The target is phosphoglycerate mutase from Rhodobacterales.

Target sequence: MSNYPEIYVLRHGETEWNAESRMQGRLDSPLTEKGIAQARRQGRLLAGFDWSGFDVWCSPQGRAFQTAAIALVGHVEMLRTDDRLCEIDVGDWQGCLRKDLPLVEPQPMTQSLPVELYKNAPNGEGFARLRARCTAFLDDLARPAVIVTHGITSRMLRTVHLGLQDNAVADLPGGQGVVHHVKDGAQKILK

Starting binder sequence: MKVDFKLILEAFGMSSEELRENLSKSSISAERQLRLVEYAAENGISYSEAAEELLKIEREVRAEQ

The two are predicted to dock like this:
Amino acid sequence: MSNYPEIYVLRHGETEWNAESRMQGRLDSPLTEKGIAQARRQGRLLAGFDWSGFDVWCSPQGRAFQTAAIALVGHVEMLRTDDRLCEIDVGDWQGCLRKDLPLVEPQPMTQSLPVELYKNAPNGEGFARLRARCTAFLDDLARPAVIVTHGITSRMLRTVHLGLQDNAVADLPGGQGVVHHVKDGAQKILK
Amino acid sequence: MKVDFKLILEAFGMSSEELRENLSKSSISAERQLRLVEYAAENGISYSEAAEELLKIEREVRAEQ
Repeated sequence: MSNYPEIYVLRHGETEWNAESRMQGRLDSPLTEKGIAQARRQGRLLAGFDWSGFDVWCSPQGRAFQTAAIALVGHVEMLRTDDRLCEIDVGDWQGCLRKDLPLVEPQPMTQSLPVELYKNAPNGEGFARLRARCTAFLDDLARPAVIVTHGITSRMLRTVHLGLQDNAVADLPGGQGVVHHVKDGAQKILK
Repeated sequence: MKVDFKLILEAFGMSSEELRENLSKSSISAERQLRLVEYAAENGISYSEAAEELLKIEREVRAEQ
């Protein structure tokens, strides 16, 4: 059980590359109309609370930054970016359509790529490096935080915060347009 | 990087909803828009002046490529 400060974690809204099932990693694409609506929904979920005791952090990648700006303007006075909050680097998979990935077992296009497969991207970051930078970020938190980040990075942040091993990354809930609240060894989904 | 929403809203006389609408409809990335607004406020110039400075910088970068 870790003693990290309380966190609220947001994944960025749907992007054009999410909608066409194209792998992003360290690359970027704009939010769709749906992605913008998801960011606004996240803002509504966070409205009415006093965030003055929280630090606000965001991935510098455009899709996360756009989500953070849309969701948090009017609720917080400022935010800071941190490179450790970027999405997992998927190396050679970046920019590829999911259907074109050389997977051992083909995956249905009507489902998201299984989370555990992200660690297998050739020349990608893998879970060990991702865990290391997520742990370093959490170790540096002095205050409770609102964090806007990405699908796999959100799962790893929460895995580390909950004191779990990497095999939990796939088991934790995901989703766009929701907020994950993690405090005192427990997590909740605001939706 | 630091983004100060309060400074941005004050510098342009915008409500938070007006800024949110602009970020939702812009063809320019939200990050680039916020950088331009922040730059303008910090330097005491208009958004139009800040945008022209960015265009000059971008032209210089292209010329070096």

All structures and binding effects described here are computed rather than measured, and they may be mistaken.

The first candidate carries F5Q. In this binder, the substitution is predicted to reduce binding. Phe5, in the binder's first helix, lies against the target's Ala69, Leu72, Val73, Val76, Glu77 and Leu79, and its backbone hydrogen-bonds to that of Glu77. With glutamine there, the model cannot place the binder reliably. The patch is mostly nonpolar, so a polar amide is probably a poor replacement for the aromatic ring. The starting design remains the running best.

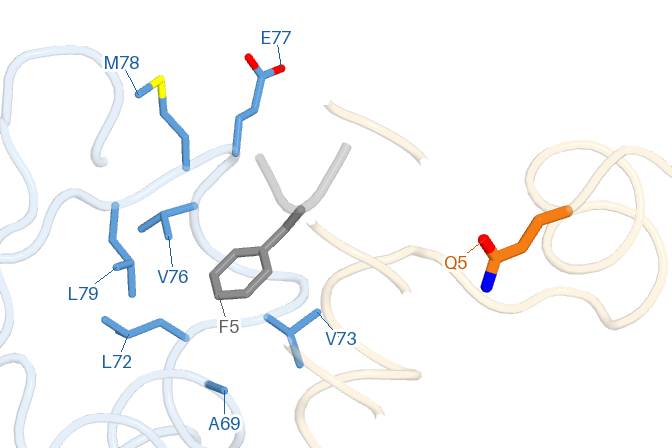
F5Q, with the variant laid onto the earlier pose, showing the old side chain in gray, the new one in orange, and target residues including Ala69, Val73 and Leu79 in blue. In every panel, a dashed line is a polar contact in that particular model; the text counts only contacts that most of the models share.

The next candidate combines K2E and Q33Y. Within the binder, this change greatly increases the predicted affinity for the target. Lys2, on the binder's short strand, rested against the target's Met78, whereas Glu2 lies along the target's Arg80 and forms a salt bridge with it. Gln33, in the third helix, had no lasting contact, but Tyr33 meets the target's Phe65, as the binder's Ile28 now does too. Complementary charge and added aromatic packing are both plausible contributors, though their shares cannot be separated. Both substitutions enter the running best.

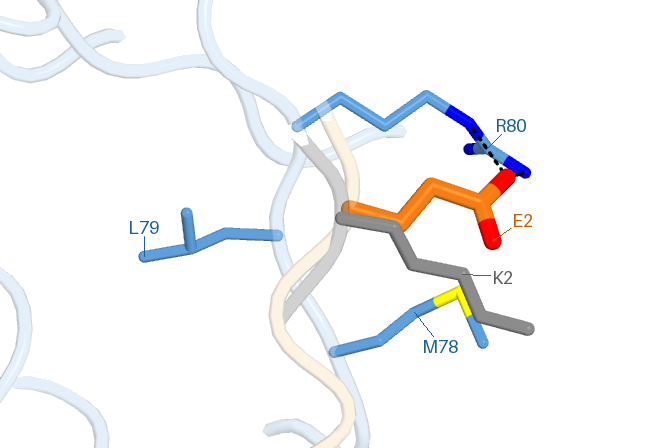
K2E beside the target's Met78, Leu79 and Arg80.

S27D is then paired with Y33Q. According to the structural model, the pair sharply decreases binding to the target. Ser27, in a binder loop, had touched the target's Pro30, and Tyr33 had covered Phe65; the candidate has no dependable bound position. Restoring glutamine gives up the aromatic contact, while aspartate brings a negative charge near the target's Asp28. Either could be costly, and neither is kept.

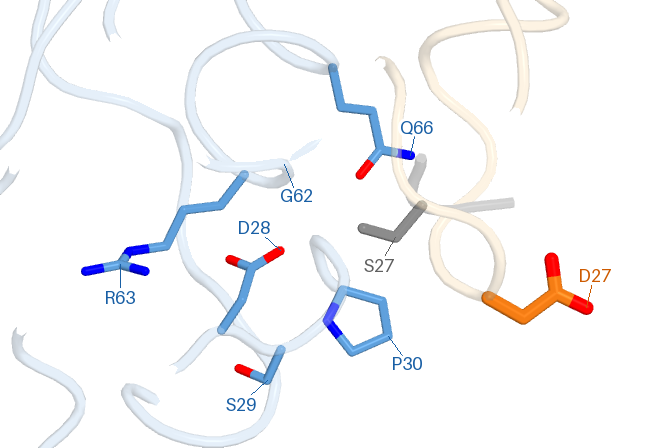
S27D, laid onto the earlier pose, near the target's Asp28, Pro30 and Arg63.

Another candidate carries E17D and A30D. In this binder, they are predicted to reduce binding severely. Glu17, in the second helix, formed a salt bridge with the target's Arg40, and Ala30, in the third, sat against the target's Phe65. No convincing complex emerges after the change. Aspartate keeps the charge at position 17 but has a shorter reach, and at position 30 it may force a carboxylate against a nonpolar ring. The running best is unchanged.

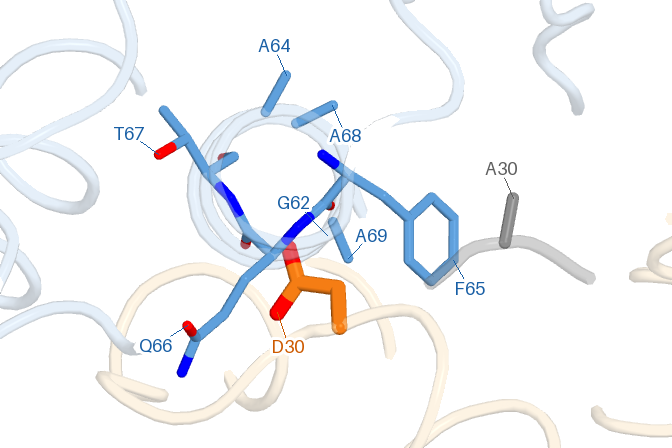
A30D, laid onto the earlier pose, beside the target helix bearing Gly62, Phe65 and Gln66.

F5E and I28T come next. Within the binder, this change greatly decreases the predicted affinity for the target, and the docking becomes uncertain. Phe5 had occupied the patch around the target's Val73 and Leu79, and Ile28, in a loop, had leaned on Phe65. Glutamate, like glutamine before it, probably suits that greasy patch poorly, and the target's Glu77 may repel it as well. The effect of Thr28 is not isolated, and both substitutions are dropped.

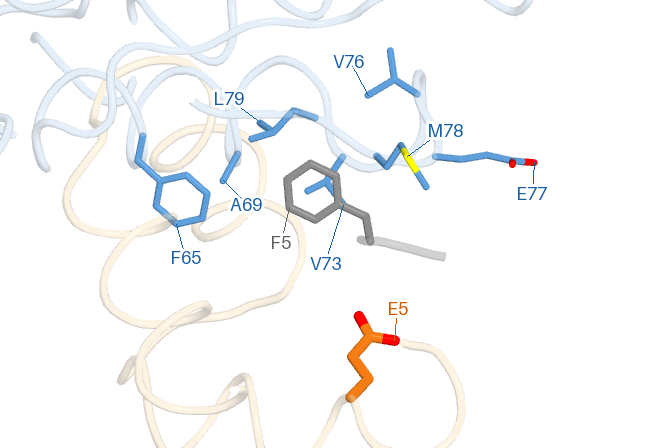
F5E, laid onto the earlier pose, among the target's Phe65, Ala69, Val73, Glu77 and Leu79.

The following candidate has E17H and E21M. According to the structural model, these strongly decrease binding to the target. Both binder glutamates faced the target's Arg40, Glu17 in a salt bridge and Glu21 only at the margin. Without them, the binder's placement is unresolved. A likely reason is the loss of negative charge where the binder's own Arg20 lies close to the similarly charged Arg40. The running best retains both glutamates.

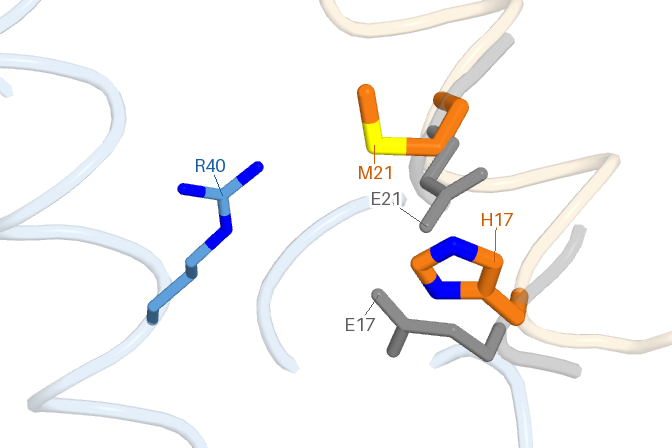
E17H and E21M near the target's Arg40.

V3A is tried with L23K. In this binder, the two are expected to reduce binding greatly. Val3, on the strand, nestled against the target's Phe65 and Leu79 and shared backbone hydrogen bonding with Leu79. Leu23, in the second helix, touched the target's Ala69 and made a backbone hydrogen bond to Gln66. The model finds no trustworthy arrangement for the candidate. Alanine offers less nonpolar surface and lysine brings charge to a nonpolar contact, so either might be responsible. Neither is adopted.

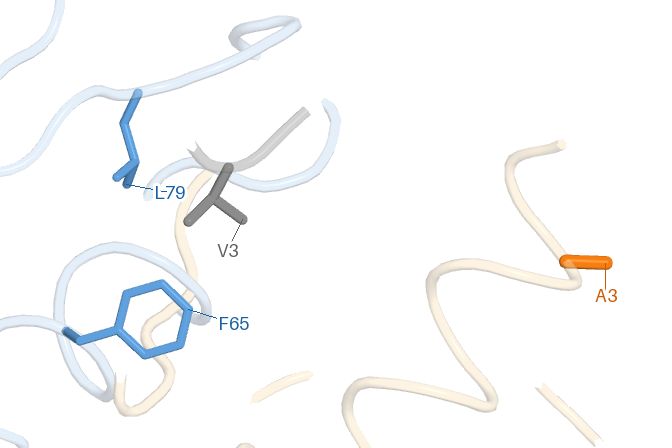
V3A, laid onto the earlier pose, next to the target's Phe65 and Leu79.

The next pairing is S16A and I28G. Within the binder, this change greatly increases the predicted affinity for the target. Ala16, in the second helix, keeps the contact that serine made with the target's Val73, while Gly28 gives up isoleucine's contact with Phe65. Elsewhere, the binder's Leu9 and Arg20 gain contact with Val73 and Leu23 reaches Ile70, although Lys6 loses its interactions with the target's Glu77. Alanine favors helices and suits a nonpolar neighbor, and glycine may let the loop relax so that the helices seat better. These are inferences about a joint result, and both substitutions pass into the running best.

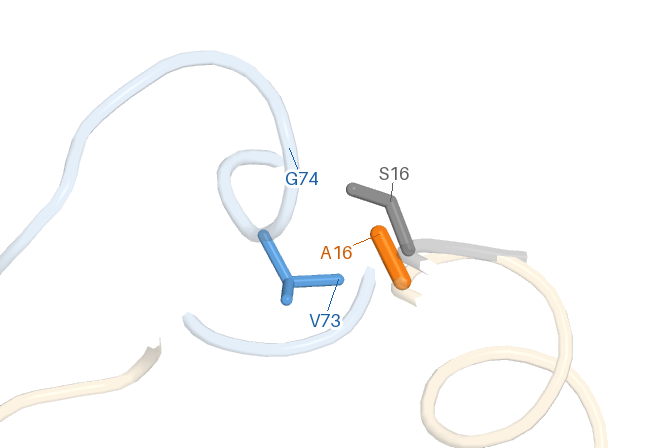
S16A beside the target's Val73 and Gly74.

V3T and S27V are then made together. According to the structural model, they sharply decrease binding to the target. Thr3 preserves the backbone pairing with the target's Leu79 but loses valine's packing against Phe65 and Leu79, and Val27 does not maintain serine's contact with Pro30. The binder's Phe5 also leaves Phe65, and new contacts from its Met1, Lys6 and Leu19 apparently do not compensate. Threonine is nearly valine's shape, so the lost packing suggests that nonpolar character matters at position 3, although Val27 may share the blame. The candidate is set aside.

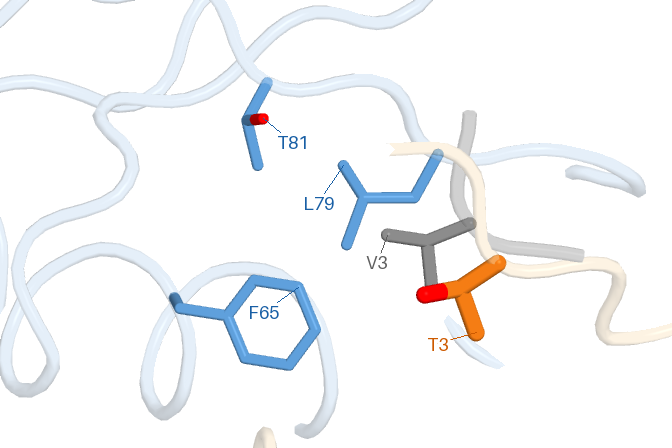
V3T with the target's Phe65, Leu79 and Thr81.

A further candidate carries V3Y and D4Y. In this binder, they are predicted to reduce binding greatly. Val3 had paired with the target's strand, while Asp4 only grazed its Glu77 and Met78. Neither tyrosine holds a persistent contact, the binder shifts position, and its Leu9 parts from the target's Val73. Two bulky rings may be incompatible with the close strand pairing. The running best stands.

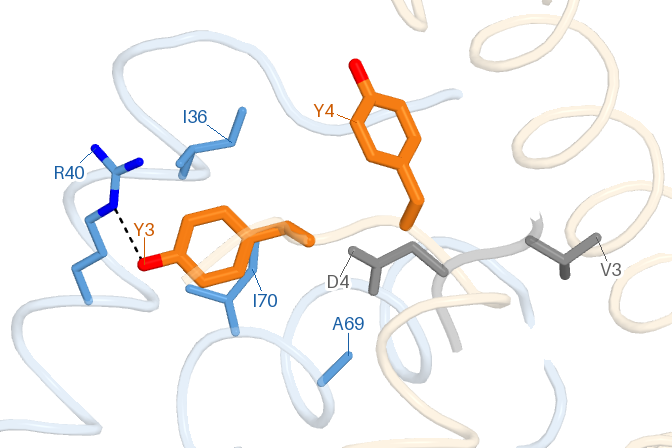
V3Y and D4Y, with the old binder laid onto the new pose, shown with the target's Ile36, Arg40, Ala69 and Ile70.

Y47L is tested alone. Within the binder, this change increases the predicted affinity for the target. Position 47 lies in the fourth helix, and neither residue there engages the target. The binder's Lys6 regains its backbone hydrogen bond, packing and salt bridge with the target's Glu77, while Phe5 loses contact with Phe65, and Leu9 and Ala16 with Val73. An indirect effect on the binder's fold is possible, but the contacts do not establish the cause. Leu47 joins the running best.

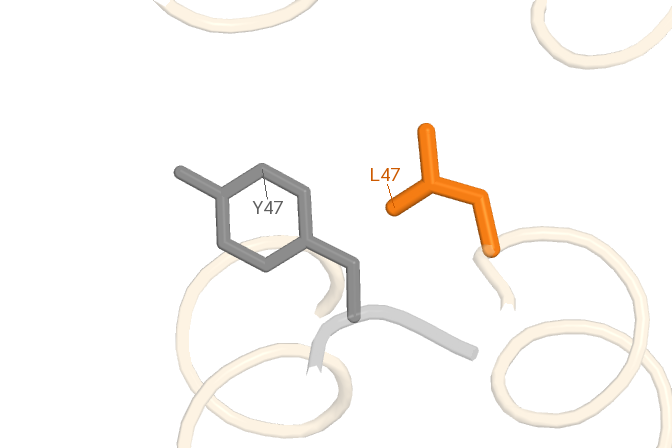
Y47L, with the old binder laid onto the new pose and no target residue close enough to draw.

L7K is combined with L55A. According to the structural model, the pair leaves binding to the target essentially unaffected. Position 7, in the first helix, and position 55, in the fourth, make no sustained contact with the target before or after, which probably explains the tolerance. The running best keeps its leucines.

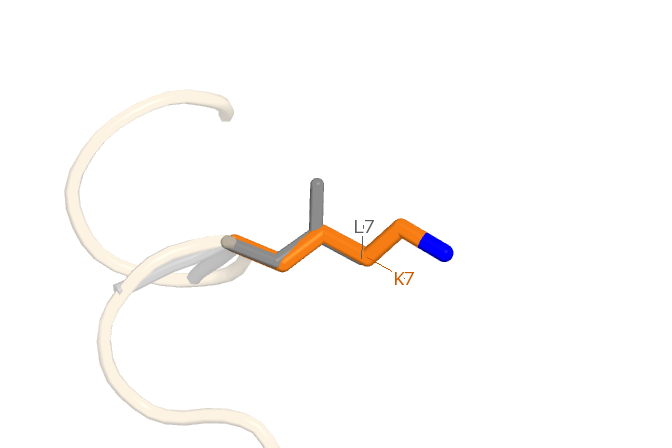
L7K, with no target residue close enough to draw.

L9Q is next paired with L55A. In this binder, the substitutions are not expected to alter binding appreciably. Leu9, in the first helix, has no regular target contact in the running best, and Gln9 merely brushes Val73. Ala55 stays clear of the target. The binder's Ala16 gains contact with Val73 as Arg20 loses it, which looks like an even exchange. Neither substitution is retained.

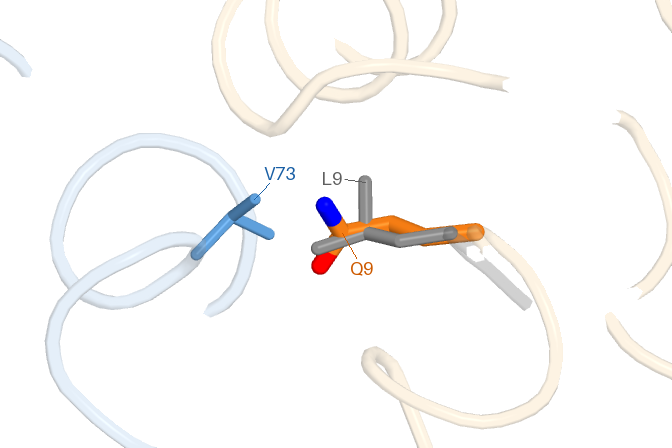
L9Q, from the candidate also carrying L55A, near the target's Val73.

L9Q is also tried by itself. Within the binder, this change leaves the predicted affinity about the same. Gln9 again skims the target's Val73, with the same exchange between the binder's Ala16 and Arg20. The agreement suggests that L55A had little effect and that position 9 is peripheral enough to accept a polar side chain. The running best does not change.

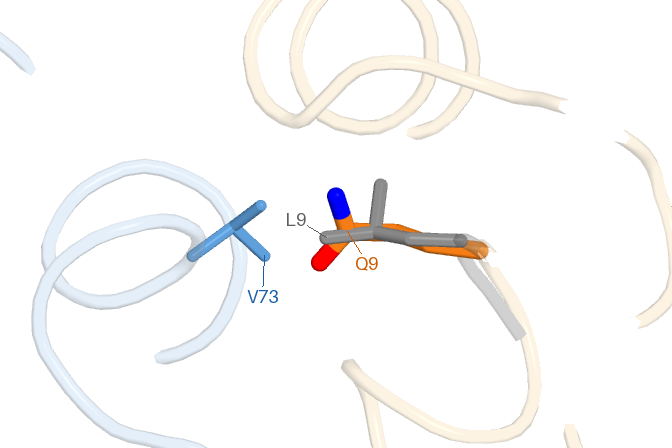
L9Q alone, near the target's Val73.

Another candidate combines R20W and G28T. According to the structural model, these greatly decrease binding to the target, leaving no well-defined complex. Arg20 lay along the target's Arg40, Ile70 and Val73 and hydrogen-bonded to the backbone of Ile70 and Val73, while Gly28 only just reached Gly62 and Phe65. Tryptophan removes the clash of like charges, but its rigid ring is unlikely to reproduce those hydrogen bonds. Threonine may also restrict the loop, and both substitutions are discarded.

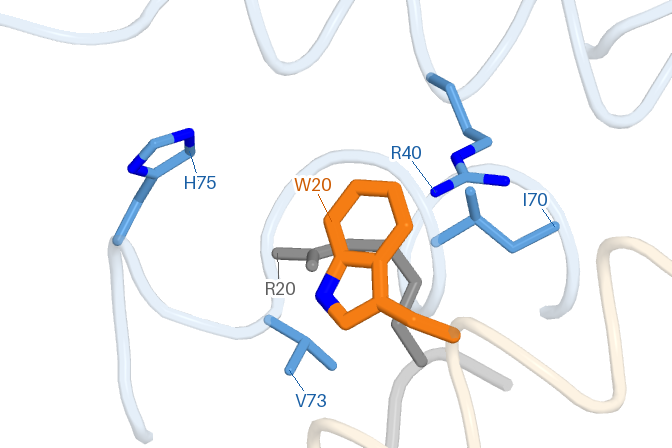
R20W among the target's Arg40, Ile70, Val73 and His75.

The best design overall carries K2E, S16A, I28G, Q33Y and Y47L. It has a confidently modelled interface and is predicted to bind far better than the starting design.

Final binder sequence: MEVDFKLILEAFGMSAEELRENLSKSSGSAERYLRLVEYAAENGISLSEAAEELLKIEREVRAEQ

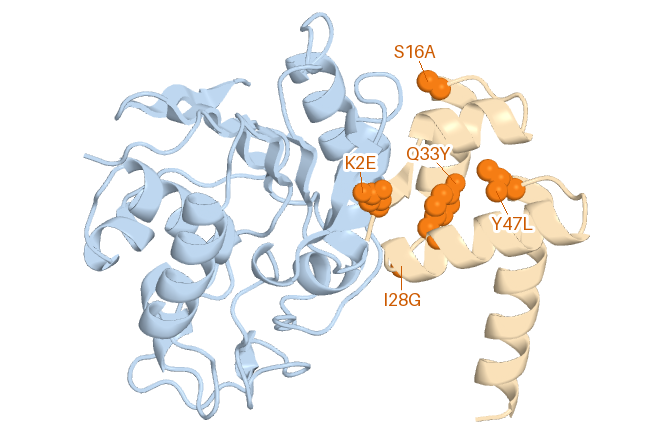
The final complex, with the target in pale blue, the binder in pale orange, and side chains that differ from the start as orange spheres.

For this target, the predictions favor a binder whose N-terminal backbone pairs with the target's Glu77, Leu79 and Thr81, supported by nonpolar packing from Val3 and an aromatic Phe5. The binder's Leu19 covers the target's Val73, and its Leu23, Ala30 and Tyr33 gather around Phe65. Complementary charges flank these contacts: binder Glu2 meets target Arg80, Lys6 meets Glu77, and Glu17 and Glu21 meet Arg40, while binder Arg20 hydrogen-bonds to the target's backbone. The favored design also has small residues at positions 16, 27 and 28 and leucine at 47, whereas positions 7, 9 and 55 tolerate the changes tried.

The predictions argue most directly against a polar side chain at position 5. With less certainty, because the substitutions came in pairs, they discourage shrinking, enlarging or adding polarity to Val3, placing charge at 23 or 30, enlarging Ser27 or Gly28, replacing Arg20 with a bulky ring, and shortening or removing the acidic side chains that face the target's Arg40.